Side-chain substitutions in a nanobody against a DUF86 protein

The target is a bacterial DUF86 domain-containing protein: MKDYKIFLRHILTEAEVLERNSVNLRYDDFINNEILCRAFIRSLEIIGEAVKNIPDNIKEKYSDVEWKKLAGMRDKLIHHYFGIDYEMIWDAINRKIPQLKIQVERMIEKES

The starting nanobody, numbered sequentially like the target: EVQLVESGGGLVQAGGSLRLSCVASGISIEFNLLAWYRQPPGNERDWVATILSSLQFYADSVKGRFTVSRDNAKNTLYLQMNSLEPEDTATYYCWDNVTQIWGQGTLVTVSS

Predicted structure:
């Protein structure tokens, strides 16, 4: 059985979680809420892991999705020497994730 | 009207267990970051546990003893409290990040 549709649903769920919990969130409130930041980082990690489980032929079919950047996003958000990159997390949540949600919704519809 | 209503508090002996419930109305909690806080008598409100999607986070003082969970069909957040100690005595509140609304609280008293 090809389980990549399950990973698409995991991505969609985490994207909805991130989007829902960031509505009306201000940057200053975000960087001062450690638990929220850690929760968002963990949701982004789930997205990155799920992306690694999408077959290459599917990724080629939907090349408008930034698959490599999504898979590598976790490593860019947390640096051993510099800590958490709050600005990059903020940009991901407010720009990349809403776009990804739309893209994955369309993928699920087409592959059904 | 959005409301959060806690229940399940009461008097319990040290070493005992309680399960708190927080029923949400006027919103769906499925994708919301939800948390339990507690306010010991004469002290400030302290963070206890957070749930987001499949992720759970706990304060060090309750790790291994408390479990946060959610039943989306009942729109209810739970806190299972085991191995209760007198220091767990507090009014327990549920909190929803999306609406920023607190419940009214439920009192837990742990007797020695």
């Amino acid at each position: 059985m090809k389980d990549y549709k399950i990973f698409l649903r995991h991505i969609l769920t985490e994207a909805e979680v991130l989007e829902r919990n960031s509505v009306n969130l201000r940057y200053d409130d975000f960087i001062n809420n450690e638990i929220l930041c850690r929760a968002f980082i963990r949701s982004l990690e789930i997205i990155g892991e799920a992306v690694k489980n999408i077959p290459d032929n599917i990724k080629e079919k939907y090349s408008d999705v930034e698959w490599k950047k999504l898979a590598g996003m976790r490593d860019k958000l947390i640096h051993h020497y510099f800590g958490i990159d709050y600005e990059m997390i903020w940009d991901a949540i407010n720009r990349k994730i809403p776009q990804l949600k739309i893209q994955v919704e369309r993928m699920i519809e087409k592959e059904s | 009207e959005v409301q959060l209503v806690e229940s399940g508090g009461g008097l319990v002996q040290a070493g005992g267990s309680l399960r708190l419930s927080c029923v949400a109305s006027g919103i769906s909690i499925e994708f919301n970051l939800l948390a339990w806080y507690r306010q010991p008598p004469g002290n400030e409100r302290d963070w206890v546990a957070t749930i987001l999607s499949s992720l759970q986070f706990y304060a060090d003082s309750v790790k291994g003893r408390f479990t946060v969970s959610r039943d989306n069909a009942k729109n209810t957040l739970y806190l299972q409290m085991n191995s209760l100690e007198p220091e767990d005595t507090a009014t327990y509140y549920c909190w929803d990040n999306v609406t920023q609304i607190w419940g009214q609280g439920t009192l837990v008293t742990v007797s020695s």

All structures and binding effects here come from computation, not measurement.

1. What does Phe57→Tyr in the binder's CDR2 do to binding? Result: It is predicted to weaken it. Phenylalanine rests against the target's Arg38, Ala39 and Arg42. Tyrosine keeps Ala39 and reaches Ile35 but leaves both arginines, perhaps because the ring shifts to accommodate its hydroxyl. The starting design remains the incumbent, the best so far.

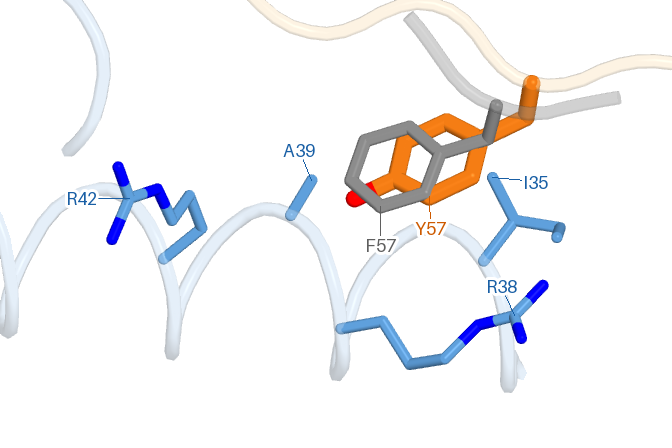
Phe57→Tyr beside target Ile35, Arg38, Ala39 and Arg42, with the old side chain gray, the new one orange and target residues blue. Throughout, dashed lines are the polar contacts of just the one model drawn; a bond that most other predictions lack is treated as absent in the text.

2. Does Leu33→Tyr in CDR1 leave binding unchanged? Result: No, predicted binding goes up. The backbone hydrogen bond to target Asn21 stays, and where leucine packs only against Leu36, tyrosine also covers Ile35 and Ala39. The ring probably fills out this hydrophobic patch. Elsewhere, binder Ser28 gains a backbone hydrogen bond to target Arg20, and binder Asn97 meets Leu36. Tyr33 is carried forward.

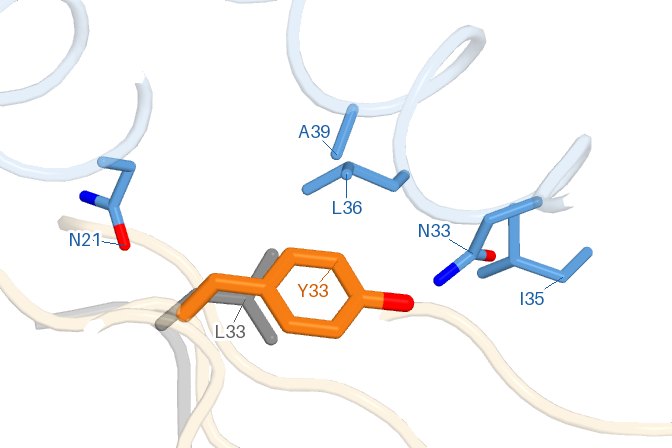
Leu33→Tyr with target Asn21, Ile35, Leu36 and Ala39.

3. How is binding affected by Ser53→Asn with Phe57→Arg, both in CDR2? Result: Very negatively, in the prediction. Ser53 hydrogen-bonds to target Glu14 and touches Val17, while Phe57 lies against Ala39 and Arg42. The variant has no reliable pose. A positive charge near the target's arginines could be unwelcome, but either substitution may be responsible.

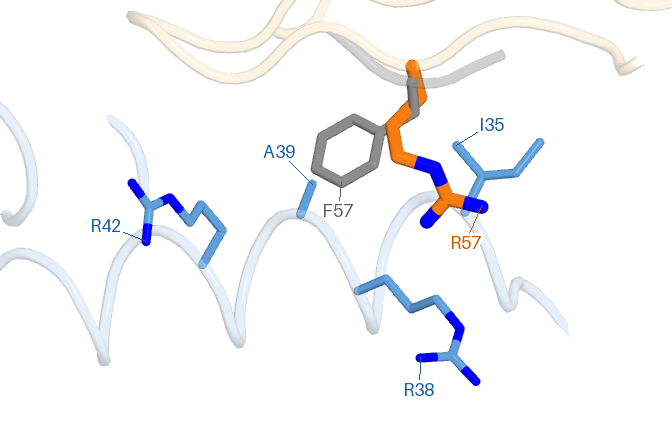
Phe57→Arg with target Ile35, Arg38, Ala39 and Arg42.

4. Does Tyr33→Thr reduce the binder's affinity? Result: Yes, predicted affinity falls sharply. No dependable binding geometry emerges. Threonine is presumably too short to replace the ring across target Ile35, Leu36 and Ala39.

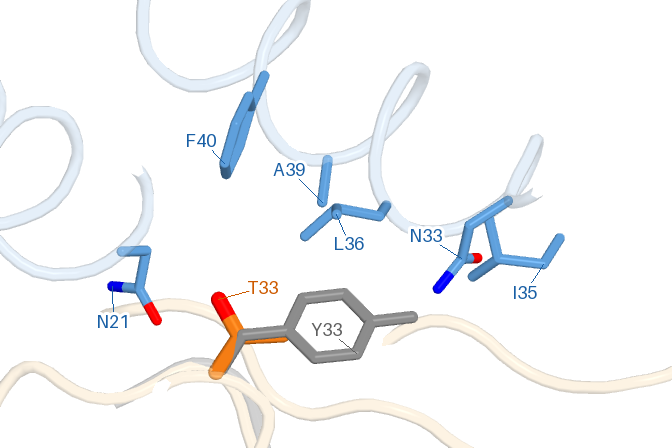
Tyr33→Thr, laid onto the earlier design's pose, near target Ile35, Leu36 and Ala39.

5. How does Leu52→Met in CDR2 compare with the incumbent? Result: Its predicted affinity falls short. Both side chains are hydrophobic and sit against target Val17, Ala39 and Phe40, so the contacts do not explain the drop. The incumbent keeps Leu52.

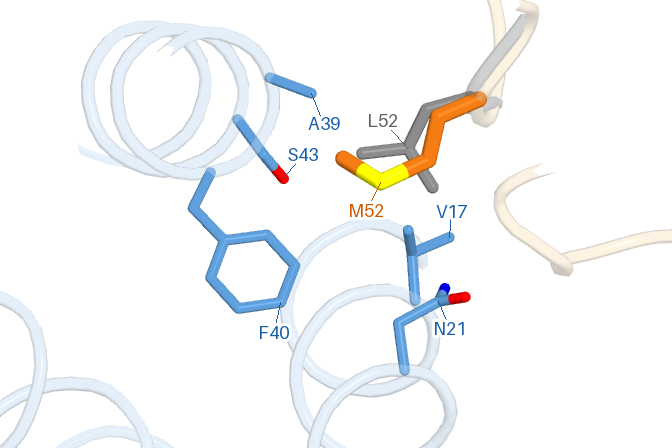
Leu52→Met among target Val17, Ala39 and Phe40.

6. What does Leu55→Asp in CDR2 do to binding? Result: Nothing notable; predicted binding holds steady. Leucine lies against target Arg42 and Ile46. Aspartate gives up Ile46 but forms a salt bridge with Arg42, while binder Ser28 and Asn32 lose their hydrogen bonds to target Arg20. The gain and losses may cancel, and Leu55 stays.

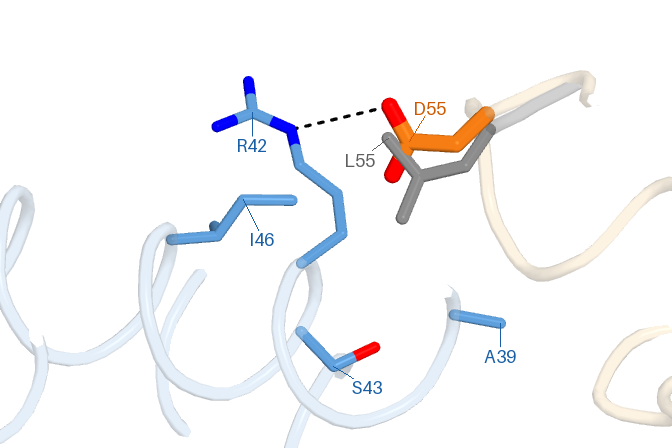
Leu55→Asp beside target Arg42 and Ile46.

7. Does Asn32→Pro in CDR1 leave binding unchanged? Result: No, predicted binding goes down steeply. Asparagine hydrogen-bonds to target Arg20, and the variant cannot be placed with confidence. Proline's side chain cannot make that bond, and its ring may distort a loop whose backbone holds target Asn21 on both sides.

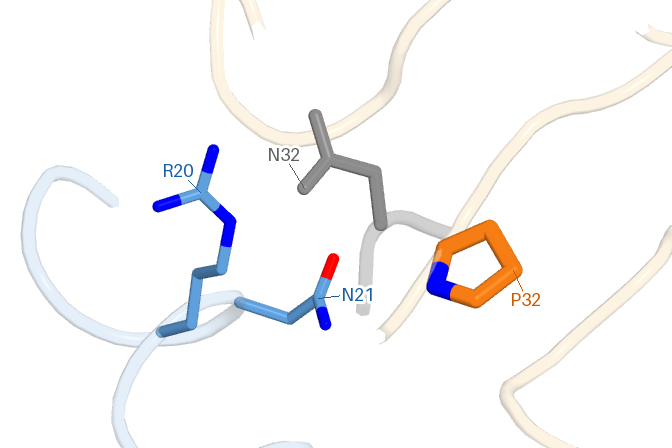
Asn32→Pro, laid onto the earlier design's pose, near target Arg20 and Asn21.

8. How is binding affected by Asn32→Leu? Result: Negatively, by a large predicted margin. Again the pose is uncertain. Leucine is close to asparagine in size and lacks proline's backbone constraint, which suggests that what matters here is a polar partner for target Arg20.

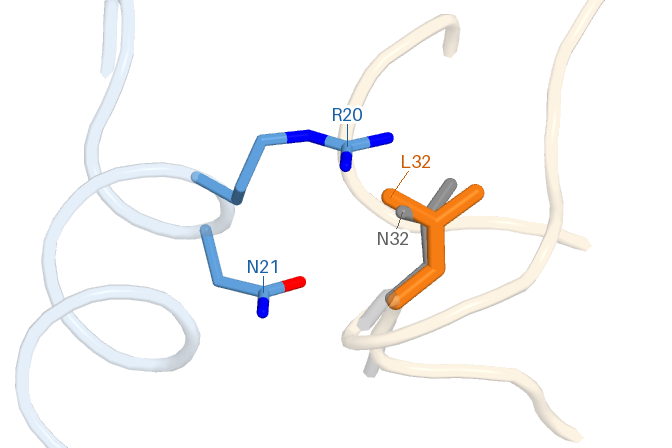
Asn32→Leu near target Arg20 and Asn21.

9. Does Phe31→Leu in CDR1, together with Ser53→Gly in CDR2, reduce affinity? Result: No, predicted affinity increases. Leu31 keeps phenylalanine's packing on target Arg20 and its backbone bond to Asn21, but lets go of Val17. Gly53 loses serine's hydrogen bond to target Glu14 and only grazes Val17. Fewer contacts do not explain a gain, though smaller residues might let the loops settle more comfortably. Neither substitution can be credited alone, and both join the incumbent.

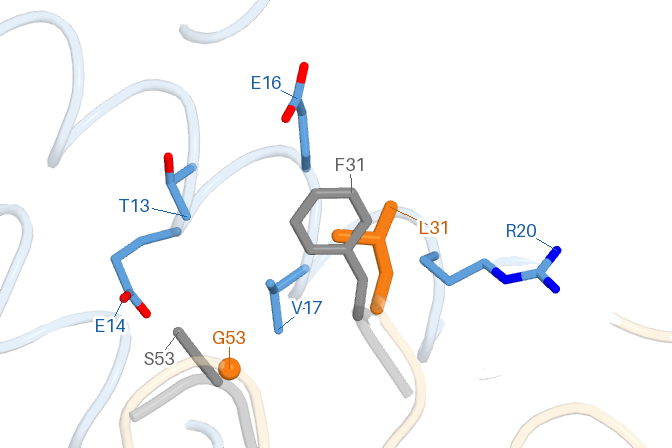
Phe31→Leu and Ser53→Gly with target Glu14, Val17 and Arg20.

10. How does Thr50→Gln in CDR2 compare with the incumbent? Result: It falls far short in predicted affinity. Threonine only brushes target Ile35, yet with glutamine no convincing pose is found. A longer polar side chain may not fit beside this hydrophobic residue.

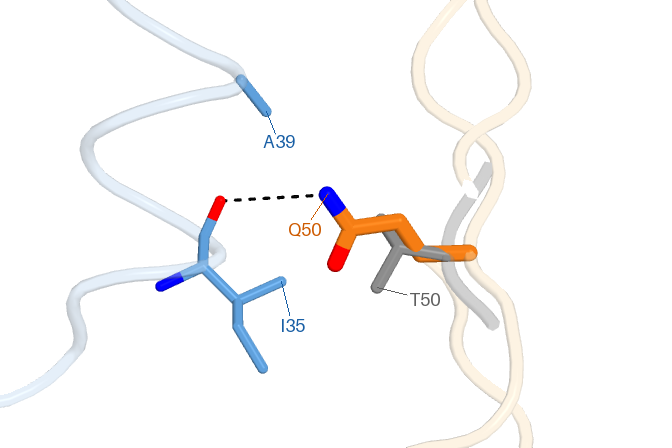
Thr50→Gln near target Ile35 and Ala39.

11. What does Tyr33→Ser do to binding? Result: It is predicted to weaken it greatly. The backbone bond to target Asn21 survives, but the side chain's packing on Ile35, Leu36 and Ala39 disappears. Binder Ser28 and Asn97 lose contacts too. Binder Leu31, Thr50 and Leu52 pick up new ones, apparently too little to replace the ring.

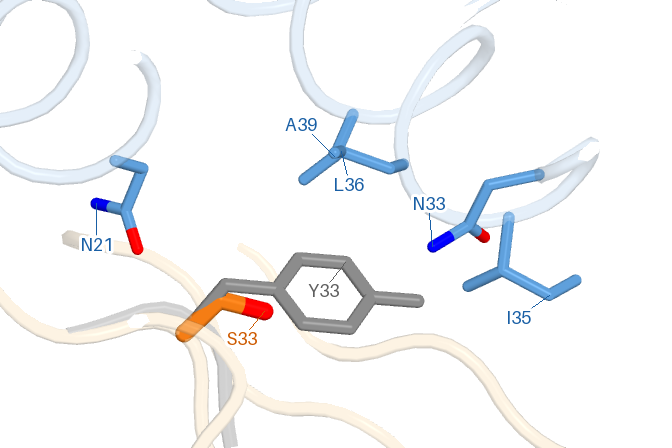
Tyr33→Ser with target Asn21, Ile35, Leu36 and Ala39.

12. Does Asn32→Asp leave binding unchanged? Result: Yes, predicted binding is about the same. The hydrogen bond to target Arg20 becomes a salt bridge. Aspartate preserves asparagine's shape and an oxygen facing the arginine, which seems to be enough, with no evident benefit from the charge. The incumbent keeps Asn32.

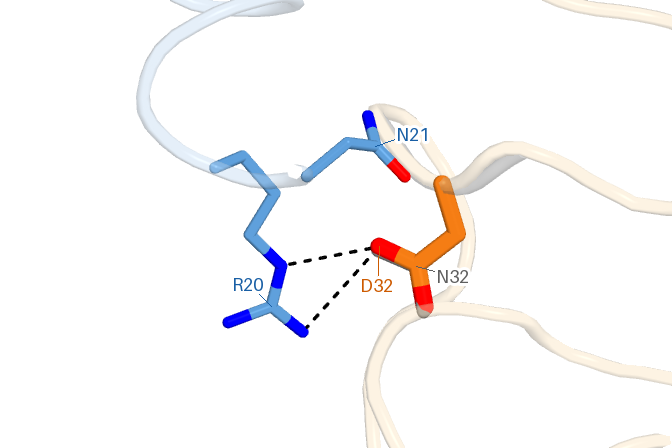
Asn32→Asp beside target Arg20 and Asn21.

13. How is binding affected by Thr50→Ser with Phe57→Arg? Result: The predicted effect is strongly negative. Serine, like threonine, hardly reaches target Ile35. Arg57 gives up the ring's packing on Ala39 and Arg42 and merely skims Arg38, while binder Tyr33 loses target Ile35. Arg57 also features in round 3, making it a suspect, but it is not tested alone.

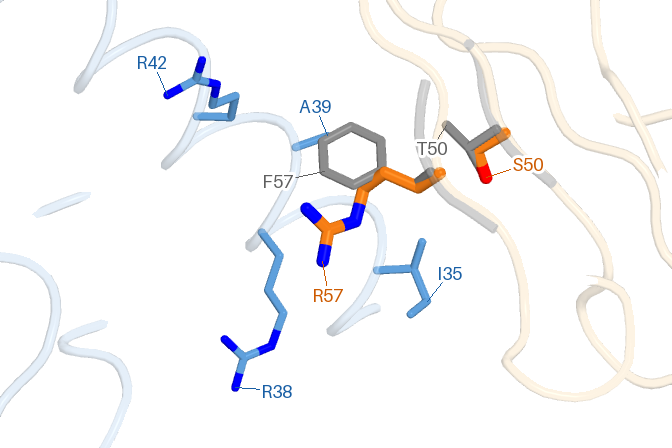
Thr50→Ser and Phe57→Arg with target Ile35, Arg38, Ala39 and Arg42.

14. Does Ser54→Thr in CDR2 reduce affinity? Result: No, predicted affinity seems steady. Serine makes only glancing contact with target Glu14, and threonine has no lasting contact, although binder Asn97 gains a hydrogen bond to target Asn21. Position 54 appears peripheral, and Ser54 stays.

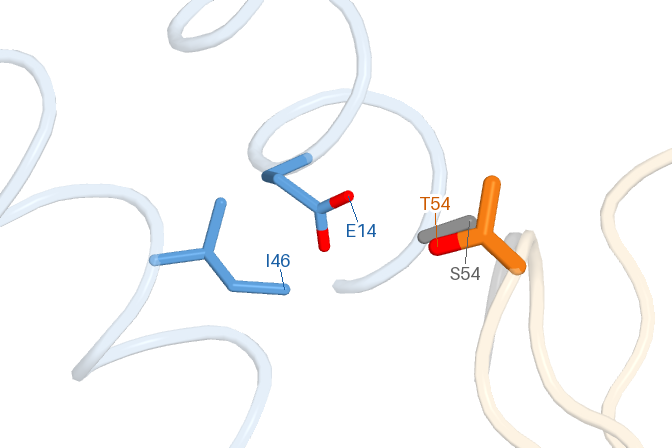
Ser54→Thr near target Glu14 and Ile46.

15. How does Tyr33→His compare with the incumbent? Result: Its predicted affinity is far lower, and its pose is unresolved. An aromatic ring alone seems insufficient. Histidine is smaller and more polar than tyrosine, probably a poor match for target Ile35, Leu36 and Ala39.

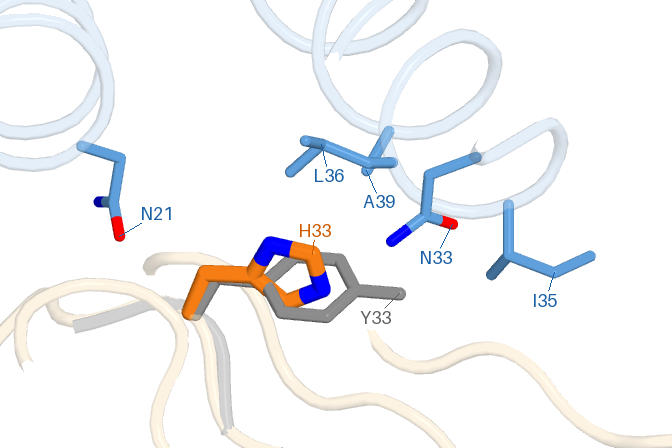
Tyr33→His, laid onto the earlier design's pose, near target Ile35, Leu36 and Ala39.

16. What does Leu31→Tyr do to binding? Result: It weakens predicted binding. Tyrosine retains the contacts with target Arg20 and Asn21 and adds Val17, much like the original phenylalanine. The extra contact does not explain a loss, but a bulky ring may sit less easily here than leucine.

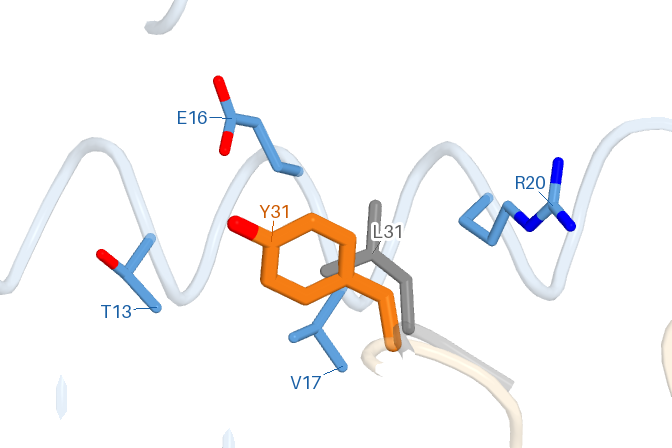
Leu31→Tyr with target Glu16, Val17 and Arg20.

17. Does Tyr33→Leu leave binding unchanged? Result: No, predicted binding goes down. Leucine keeps target Asn21 and Leu36 but drops Ile35 and Ala39, and the Ser28 and Asn97 contacts that the binder gained in round 2 vanish. Gains at binder Thr50, Phe57 and Asn97 do not appear to compensate. The loss is milder than with serine, threonine or histidine, consistent with a preference for hydrophobic bulk.

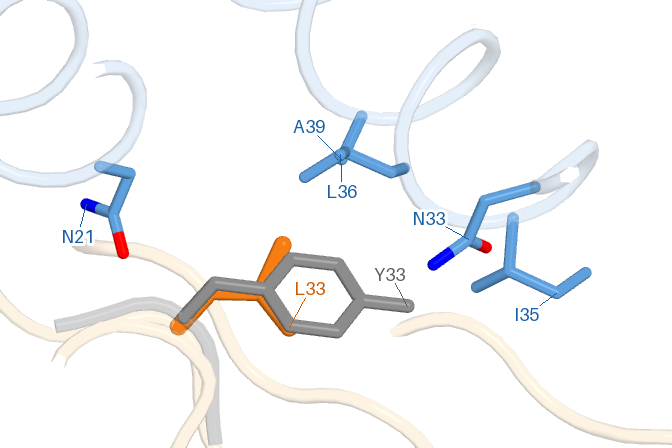
Tyr33→Leu with target Asn21, Ile35, Leu36 and Ala39.

18. How is binding affected by Asn32→Asp with Gln100→His in CDR3? Result: Negatively, according to the prediction. Asp32 again forms a salt bridge with target Arg20, while His100 loses glutamine's faint contact with target Leu25. Binder Ser28 and Asn97 also let go of target Arg20 and Leu36, respectively. Asp32 alone is neutral in round 12, which points to His100 or the combination.

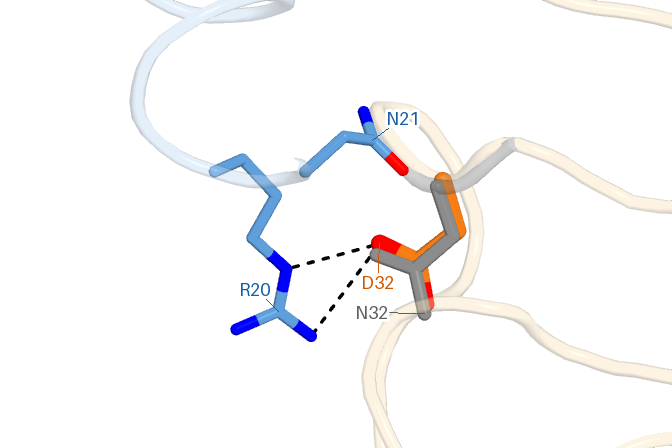
Asn32→Asp near target Arg20 and Asn21.

19. Does Leu52→Met reduce affinity now that the incumbent carries Leu31 and Gly53? Result: No, predicted affinity increases. Methionine again shares leucine's contacts with target Val17, Ala39 and Phe40. This time, binder Thr50 packs against target Ile35, Phe57 gains Arg38, and Asn97 adds a hydrogen bond to Asn21. The reversal from round 5 suggests that context matters: the smaller residues at 31 and 53 may give flexible methionine room to settle. Met52 is kept.

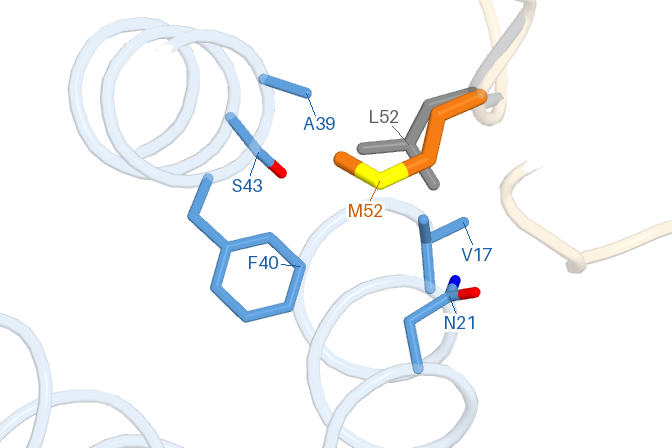
Leu52→Met with target Val17, Ala39 and Phe40.

The best design combines Phe31→Leu, Leu33→Tyr, Leu52→Met and Ser53→Gly. It has a confidently modelled interface and is predicted to bind far better than the start.

Its sequence: EVQLVESGGGLVQAGGSLRLSCVASGISIELNYLAWYRQPPGNERDWVATIMGSLQFYADSVKGRFTVSRDNAKNTLYLQMNSLEPEDTATYYCWDNVTQIWGQGTLVTVSS

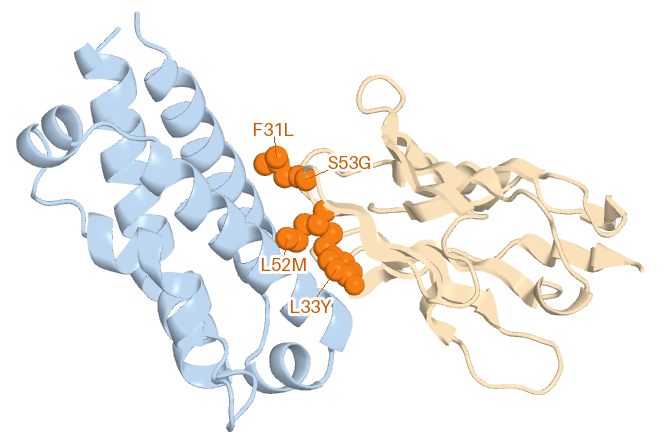
The final complex, with the target pale blue, the binder pale orange and side chains that differ from the start as orange spheres.

What does this target want from a binder? The predictions favor broad coverage of its hydrophobic helical surface. Tyrosine at binder position 33 spans target Ile35, Leu36 and Ala39, and every alternative tried does worse. Position 52 suits a hydrophobic side chain against target Val17, Ala39 and Phe40, with methionine preferred only alongside Leu31 and Gly53. Phenylalanine is favored at 57, near target Arg38 and Ala39, while Thr50 and framework Trp47 rest on target Ile35.

The target's Arg20 and Asn21 provide the polar anchor. They take backbone hydrogen bonds from binder positions 28, 31 and 33, with further contacts from Asn97 and Val98 in CDR3. Position 32 favors a short polar partner for Arg20, either asparagine or aspartate. Position 54 tolerates threonine and 55 tolerates aspartate, but neither new salt bridge, at 32 or 55, improves predicted binding.

The predictions argue against small or strongly polar side chains at 33, proline or leucine at 32, glutamine at 50, and tyrosine at 31 or 57. Arginine at 57 and histidine at 100 also look unfavorable, though both appear only in paired substitutions.